Student: The target is the bacterial UPF0250 protein PG1C_00135: MDKPTLIDFPCDFPLKIMGAHADDFAQTIASVVIKHAPEFDAATMTMRPSRAGNYLALTCTVRATSQTQLDALYLELGAHPMVKVVL

The starting nanobody, numbered sequentially along its chain, is: EVQLVESGGGLVQAGGSLRLSCAASGFTVSSYPMYWYRQAPGKQRVVVASIYSIGRTIYSNSVKGRFTISRDNAKNTVYLQMNSLKPEDTAVYYCARFSWEDDEFDEHWGQGTQVTVSS

Predicted starting complex, target first:
């Protein structure tokens, strides 16, 4: 079995957040990211629709300062009703 | 063809342990984030644990400290070690892989394995 790999903090960490298409998806997810990473600039977030338009993929690059911070962000995003998965 | 096959479920008394296995084919498990979900009767499927390609693991608050996700890259298999089981852990457990490639979202699920925890 592989041991878990430790991330060197602080770092710029890209998150990809996927959900069903909704007009307020980007704004809602940006608010969750800012809660955990207050320095996140929502203007740097990118959004791409899936080819059929049924899904949206957001990329948020956050300044991650600890494993605890990053885990809490992943958990809240992954439990969010608008979010299908965090990659 | 991507396939995921779960095994290791069963009936266990509260406080007991089980280890679930997810045998993967058609891709390399270390190249993708891999997930364990569970679905209790009448409930939505929810994530319980994930392991990312770099080896980082994330757990839901309800299982943290009791469950451990791991993988064996030589066997192309993901595991969920479940300790200190509670009746509320009763569910069908699913292994999943997700990807975003060429602007398409792909999801692959196993058929699930039943875990029943008696009080």

Tutor: All the structures and binding changes we discuss are computed predictions, not experimental observations.

Student: What's the verdict on F98Y in the binder's CDR3?

Tutor: Unfavourable, with weaker predicted binding. F98 rests against the target's V85, a hydrophobic strand residue. Tyrosine adds only a hydroxyl, which may be costly to bury there, but the mutant can't be placed reliably on the target, so that is an inference. The starting design remains the parent.

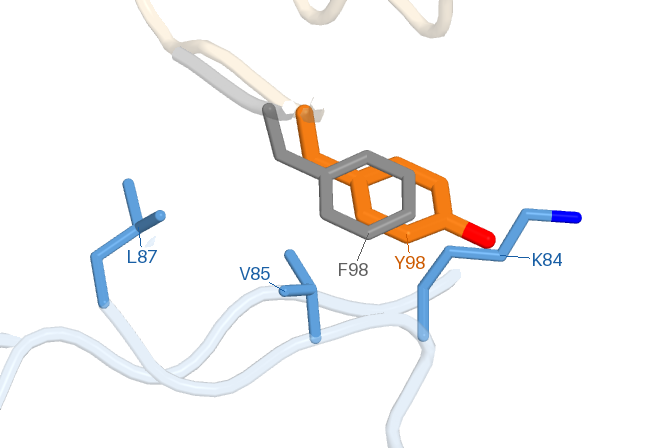
F98Y is shown near target K84, V85 and L87, with the old side chain gray, the new one orange and target residues blue. Dashes in these pictures mark polar contacts in a single prediction; the text goes by what most predictions agree on, which may be fewer bonds.

Student: I58L, in CDR2, would impair recognition of the target. True?

Tutor: Not true; recognition is predicted to improve. I58 touches only Y74 on a target helix, whereas leucine also reaches that helix's D71. The two side chains are equal in size, but leucine branches farther from the backbone, which probably suits this surface. This mutant becomes the parent.

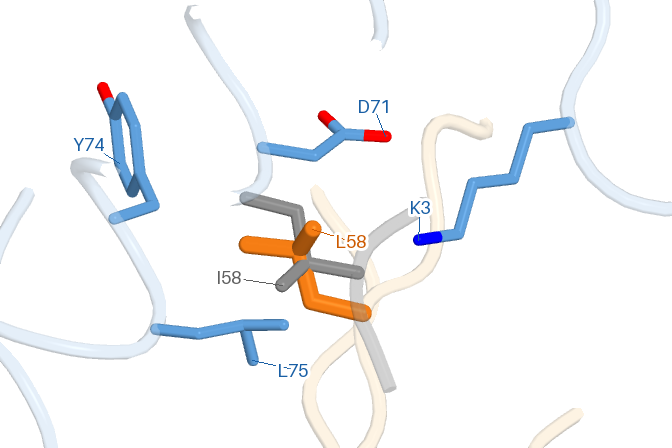
I58L is shown with target D71, Y74 and L75.

Student: What happens to affinity when F98Y is introduced into this new parent?

Tutor: Predicted affinity falls sharply. Again, phenylalanine's contact with target V85 gives way to a complex too uncertain to interpret. The change in CDR2 apparently does nothing to accommodate the hydroxyl, so F98 stays.

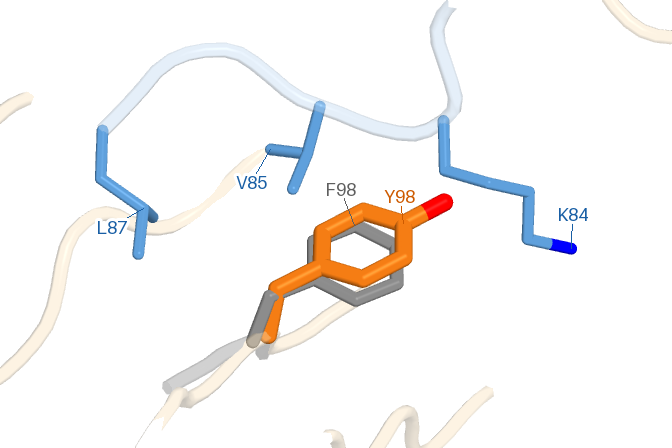
F98Y is shown beside target K84, V85 and L87.

Student: What's the verdict on F98L, W100L and F105P together?

Tutor: Very unfavourable, with much weaker predicted binding. In the parent, F98 meets target V85, W100 spans target K16, M18, R48, P49, S50 and A57, and F105 covers target M18, Y55, K84 and V85. The mutant has no dependable binding arrangement. Removing three CDR3 rings probably strips away much of the packing, and proline may distort the loop, but their shares can't be separated here.

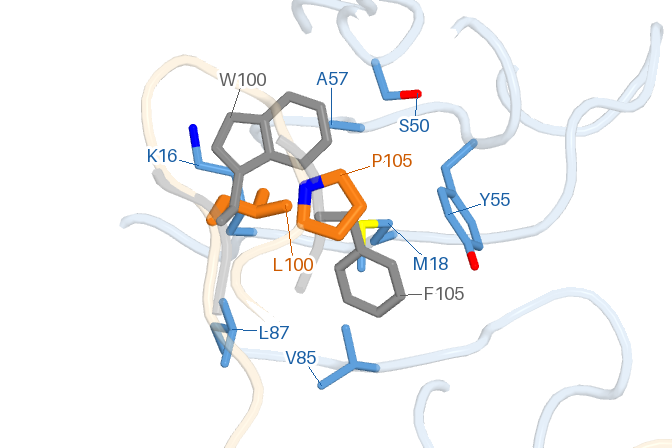
W100L and F105P are shown with target residues including K16, M18, Y55 and V85.

Student: L58V would impair recognition. True?

Tutor: True, and severely, according to the prediction. Valine keeps the contact with target Y74 but loses D71, and new packing between binder P33 and target L87 doesn't compensate. Valine branches near the backbone, like the original isoleucine, and is shorter still, so reach seems to matter here. The parent keeps L58.

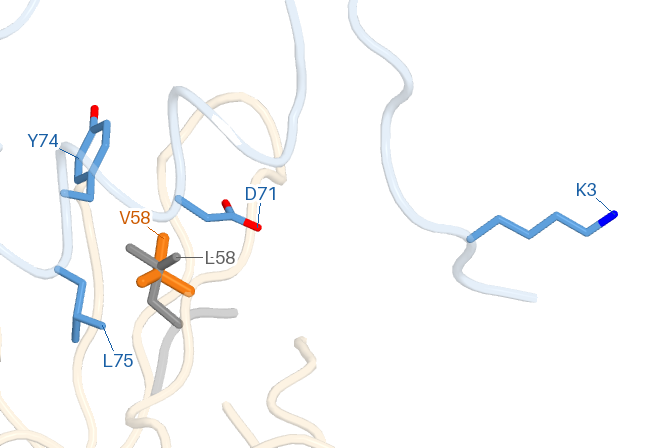
L58V is shown against target D71, Y74 and L75.

Student: What happens to affinity with F105W?

Tutor: Computed affinity drops steeply. Tryptophan meets the same target residues as phenylalanine, namely M18, Y55, K84 and V85, and binder W100 even gains a contact with target L56. The contacts therefore don't explain the loss. The larger ring may simply fit less comfortably among the same neighbours.

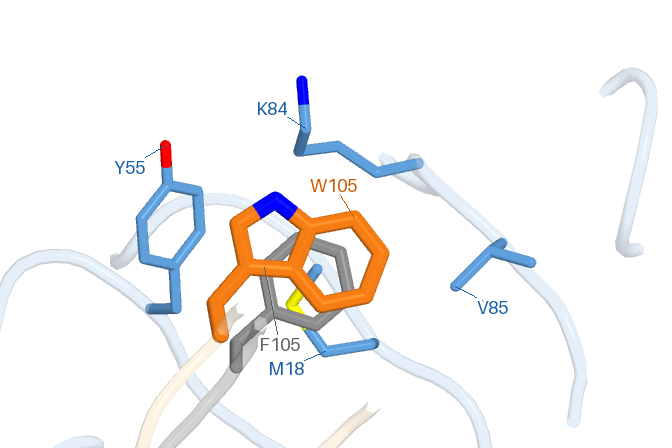
F105W is shown among target M18, Y55, K84 and V85.

Student: And the verdict on F105N?

Tutor: Strongly unfavourable, with far weaker binding expected. Phenylalanine's snug placement by target M18, Y55, K84 and V85 is replaced by an uncertain complex. A small polar amide is presumably a poor cover for this largely nonpolar patch. Taken with the tryptophan result, that suggests both size and chemistry matter, and F105 stays.

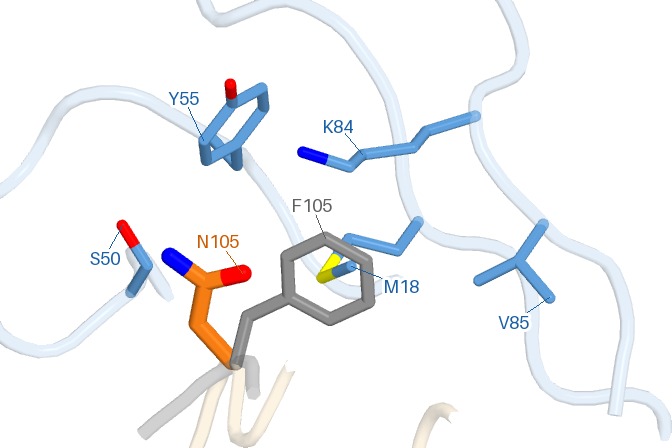
F105N is shown with target M18, S50, Y55, K84 and V85.

Student: R56M, in CDR2, would impair recognition. Is that so?

Tutor: Yes, modelled recognition is impaired. R56 lies along L70 and Y74 of the target helix and forms a salt bridge with its D71. Methionine retains only Y74, and a hydrogen bond from binder E107 to target Y55 also disappears. Giving up both packing and a polar partner is the likely cost.

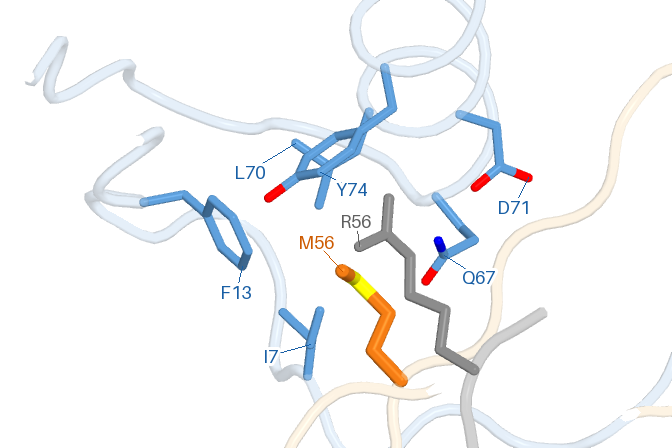
R56M is shown near target residues including L70, D71 and Y74.

Student: What happens to affinity with R56Y instead?

Tutor: Predicted affinity rises. Tyrosine keeps arginine's contacts with target L70 and Y74, adds packing against I7, Q67 and D71, and replaces the salt bridge to D71 with a hydrogen bond. A broad ring with a polar tip seems to serve better than a charge. Binder E107 loses its bond to target Y55 here too, so that bond looks dispensable. R56Y joins I58L in the parent.

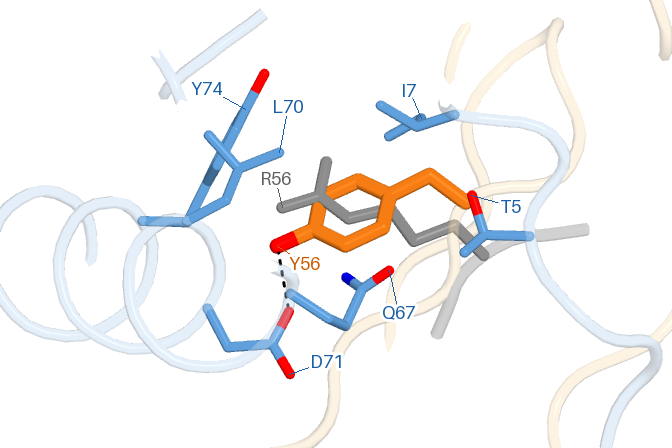
R56Y is shown with target I7, Q67, L70, D71 and Y74.

Student: What's the verdict on W100L alone?

Tutor: Very unfavourable, with a large predicted loss of binding. W100 stretches across target K16, M18, A57 and the segment from R48 to S50, and with leucine no trustworthy docked structure emerges. Leucine is hydrophobic too, so the site probably needs the wide, flat surface of tryptophan.

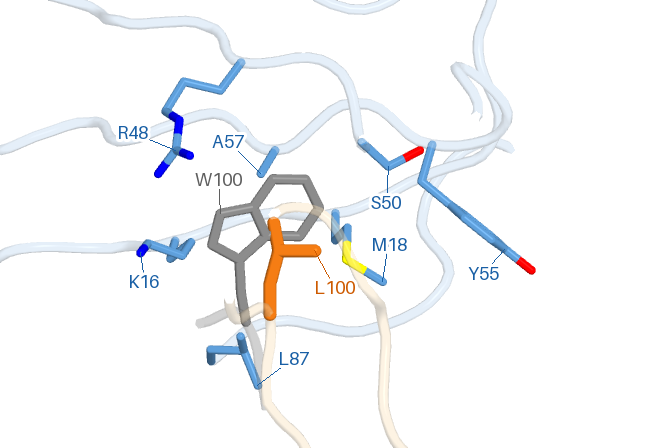
W100L is shown with target residues including K16, M18, R48, S50 and A57.

Student: Combining T57H, D103Y and E107G would impair recognition. True?

Tutor: True, recognition is predicted to suffer badly. D103 loses its salt bridge to target R48 and its backbone hydrogen bond with R51, while E107 loses its salt bridge to target K84. Neither replacement makes a lasting contact. H57 grazes target Q67 and D71, where threonine has no stable partner, and binder Y56 gains hydrogen bonds to the backbone of target L70 and D71. The lost charge pairs plausibly outweigh those gains, though no edit is isolated.

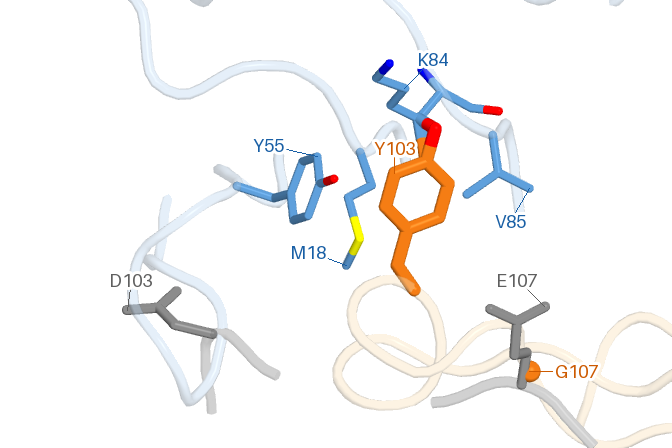
D103Y and E107G are shown with target M18, Y55, K84 and V85, with the old binder laid onto the new pose.

Student: How does affinity respond to Y52V, Y56M and W100M together?

Tutor: It falls a long way in the prediction. In the parent, Y52 of CDR2 sits against target Y74 and L87 and hydrogen-bonds to the backbone of V86. Binder Y56 holds the helix around target D71, and W100 covers the strands around target M18. The mutant's placement is unresolved. Three rings and two hydroxyls are gone, which is a likely cause, but I can't single one out.

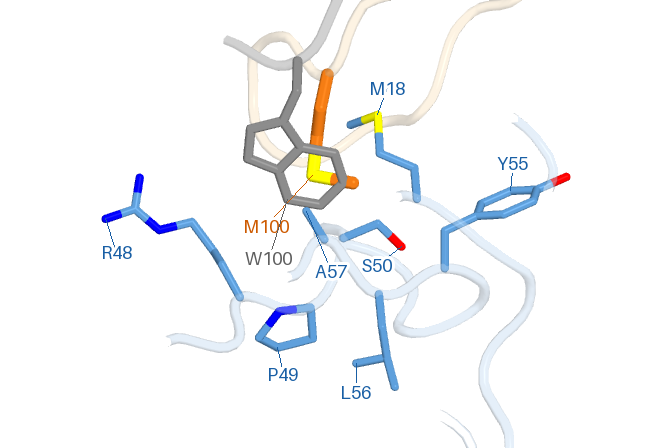
W100M is shown with target residues including M18, R48, P49, S50 and A57.

Student: What's the verdict on I54N, T57I and D106S?

Tutor: Favourable: predicted binding improves. Position 54 trades packing against target I7 for a light touch on F13. Position 57, previously without a steady partner, now brushes target Q67 and D71, and 106 has no stable contact before or after. Meanwhile binder Y56 gains target F13 and releases Q67. These small shifts don't clearly explain the gain, and no single edit can take the credit. All three enter the parent.

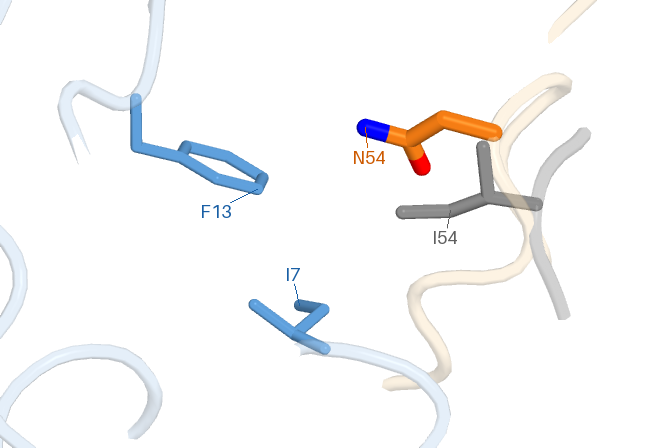
I54N is shown beside target I7 and F13.

Student: Y52L, W100S and D102Y together would impair recognition. True?

Tutor: True, computed recognition is far poorer. Leucine can't make Y52's hydrogen bond to target V86, and serine has little of the surface that W100 lays over target M18 and its neighbours. D102 bonds to target R51 through its own backbone, so that edit is harder to judge. Without a reliable structure for the mutant, the cause remains conjecture.

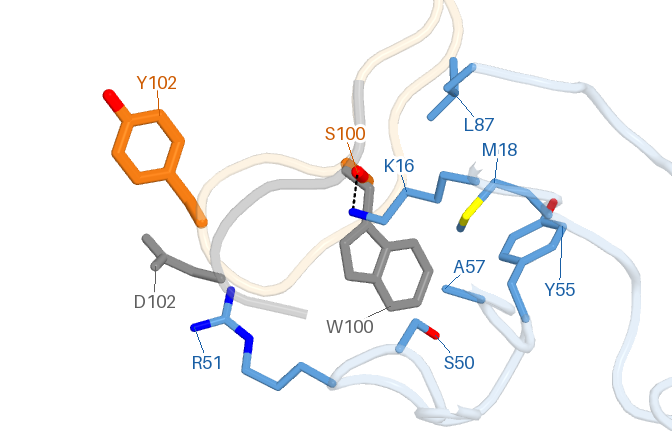
W100S and D102Y are shown with target residues including K16, M18, S50 and R51.

Student: What happens to affinity with Y52M, L58W and Y59F?

Tutor: Modelled affinity falls heavily. M52 keeps target Y74 but loses L87 and the hydrogen bond to V86. W58 also keeps target Y74, but exchanges leucine's contacts with D71 and L75 for G78. Position 59 only skims target L75 either way. Elsewhere, binder N61 meets target L75 and binder R71 forms a salt bridge with target D2. Those additions apparently can't replace what is lost at 52 and 58, although the edits' effects are entangled.

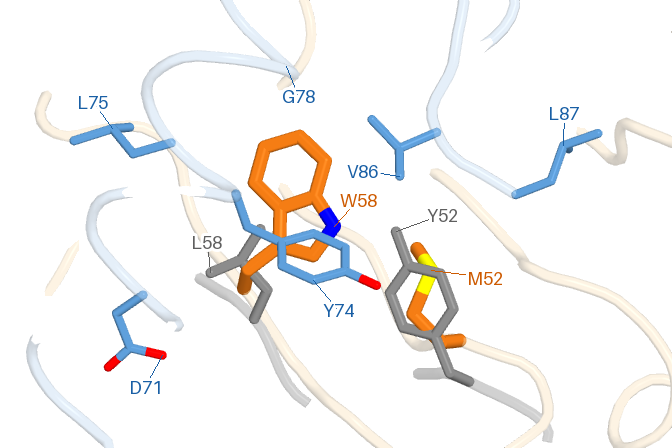
L58W and Y52M are shown with target D71, Y74, L75, G78, V86 and L87.

Student: What's the verdict on P33M, in CDR1?

Tutor: Unfavourable, with weaker binding predicted. Proline only just reaches target L87, while methionine packs against it, so the contacts don't account for the result. Proline's rigidity may help shape the loop, and the parent keeps it.

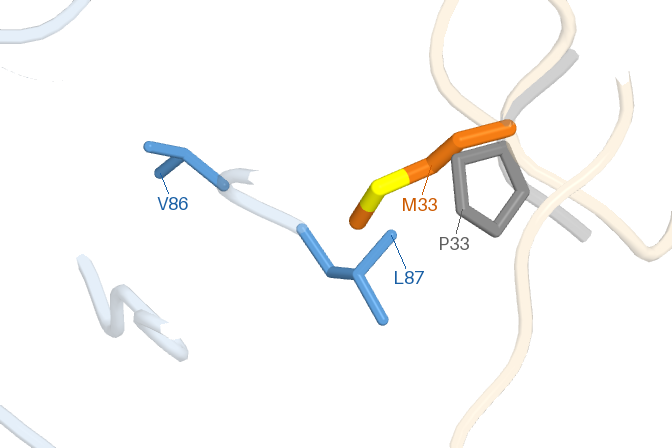
P33M is shown next to target V86 and L87.

Student: Y56K would impair recognition. True?

Tutor: True, it is expected to be greatly impaired. Y56 contacts target I7, F13, L70 and Y74 and hydrogen-bonds to D71. Lysine forms a salt bridge with D71 but keeps only Y74 from that packing. Binder L58 also loses target L75, though E107 regains its bond to target Y55. As with arginine, charge seems a poor substitute for the ring's coverage.

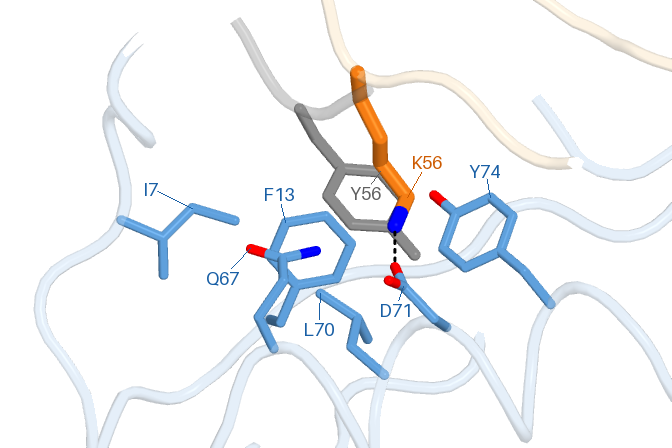
Y56K is shown with target I7, F13, L70, D71 and Y74.

Student: Which design comes out best overall?

Tutor: The one carrying I54N, R56Y, T57I, I58L and D106S. It is predicted to bind far better than the starting nanobody, and its interface is modelled with confidence. Its sequence is: EVQLVESGGGLVQAGGSLRLSCAASGFTVSSYPMYWYRQAPGKQRVVVASIYSNGYILYSNSVKGRFTISRDNAKNTVYLQMNSLKPEDTAVYYCARFSWEDDEFSEHWGQGTQVTVSS

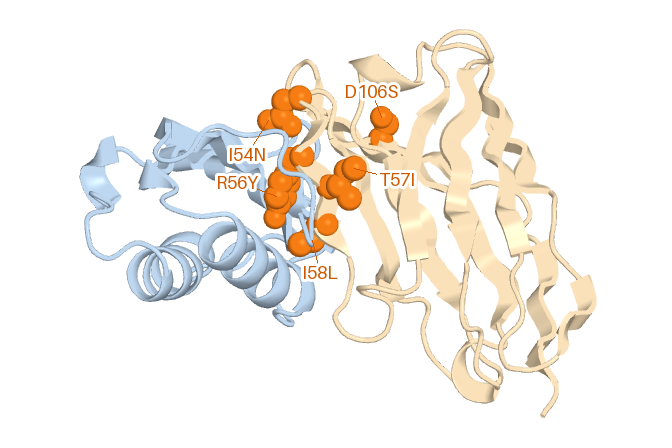
The whole final complex is shown with the target pale blue, the binder pale orange and side chains that differ from the start as orange spheres.

Student: So what does this target want from a binder?

Tutor: On the target's strands, the predictions favour particular aromatic side chains from CDR3: phenylalanine at 98 against V85, tryptophan at 100 across K16, M18 and their neighbours, and phenylalanine at 105 among M18, Y55, K84 and V85. Around them, the binder's acidic D103, E104 and E107 pair with target R48, R51 and K84, respectively, and binder Y35 and Y52 hydrogen-bond to the backbone of target V86. None of those polar contacts is tested by a single edit.

On the helix side, they favour tyrosine at binder position 56, which combines broad packing with a hydrogen bond to target D71, and leucine at 58, which reaches target D71, Y74 and L75. The binder's framework K64 also pairs with D71.

They disfavour shrinking W100, adding a hydroxyl at 98, putting a bulkier or a small polar residue at 105, shortening 58, replacing Y56 with a flexible chain, and swapping P33 for methionine. Extra bulk or an extra contact is no guarantee of better predicted binding, because each side chain seems to need the shape that fits its own patch.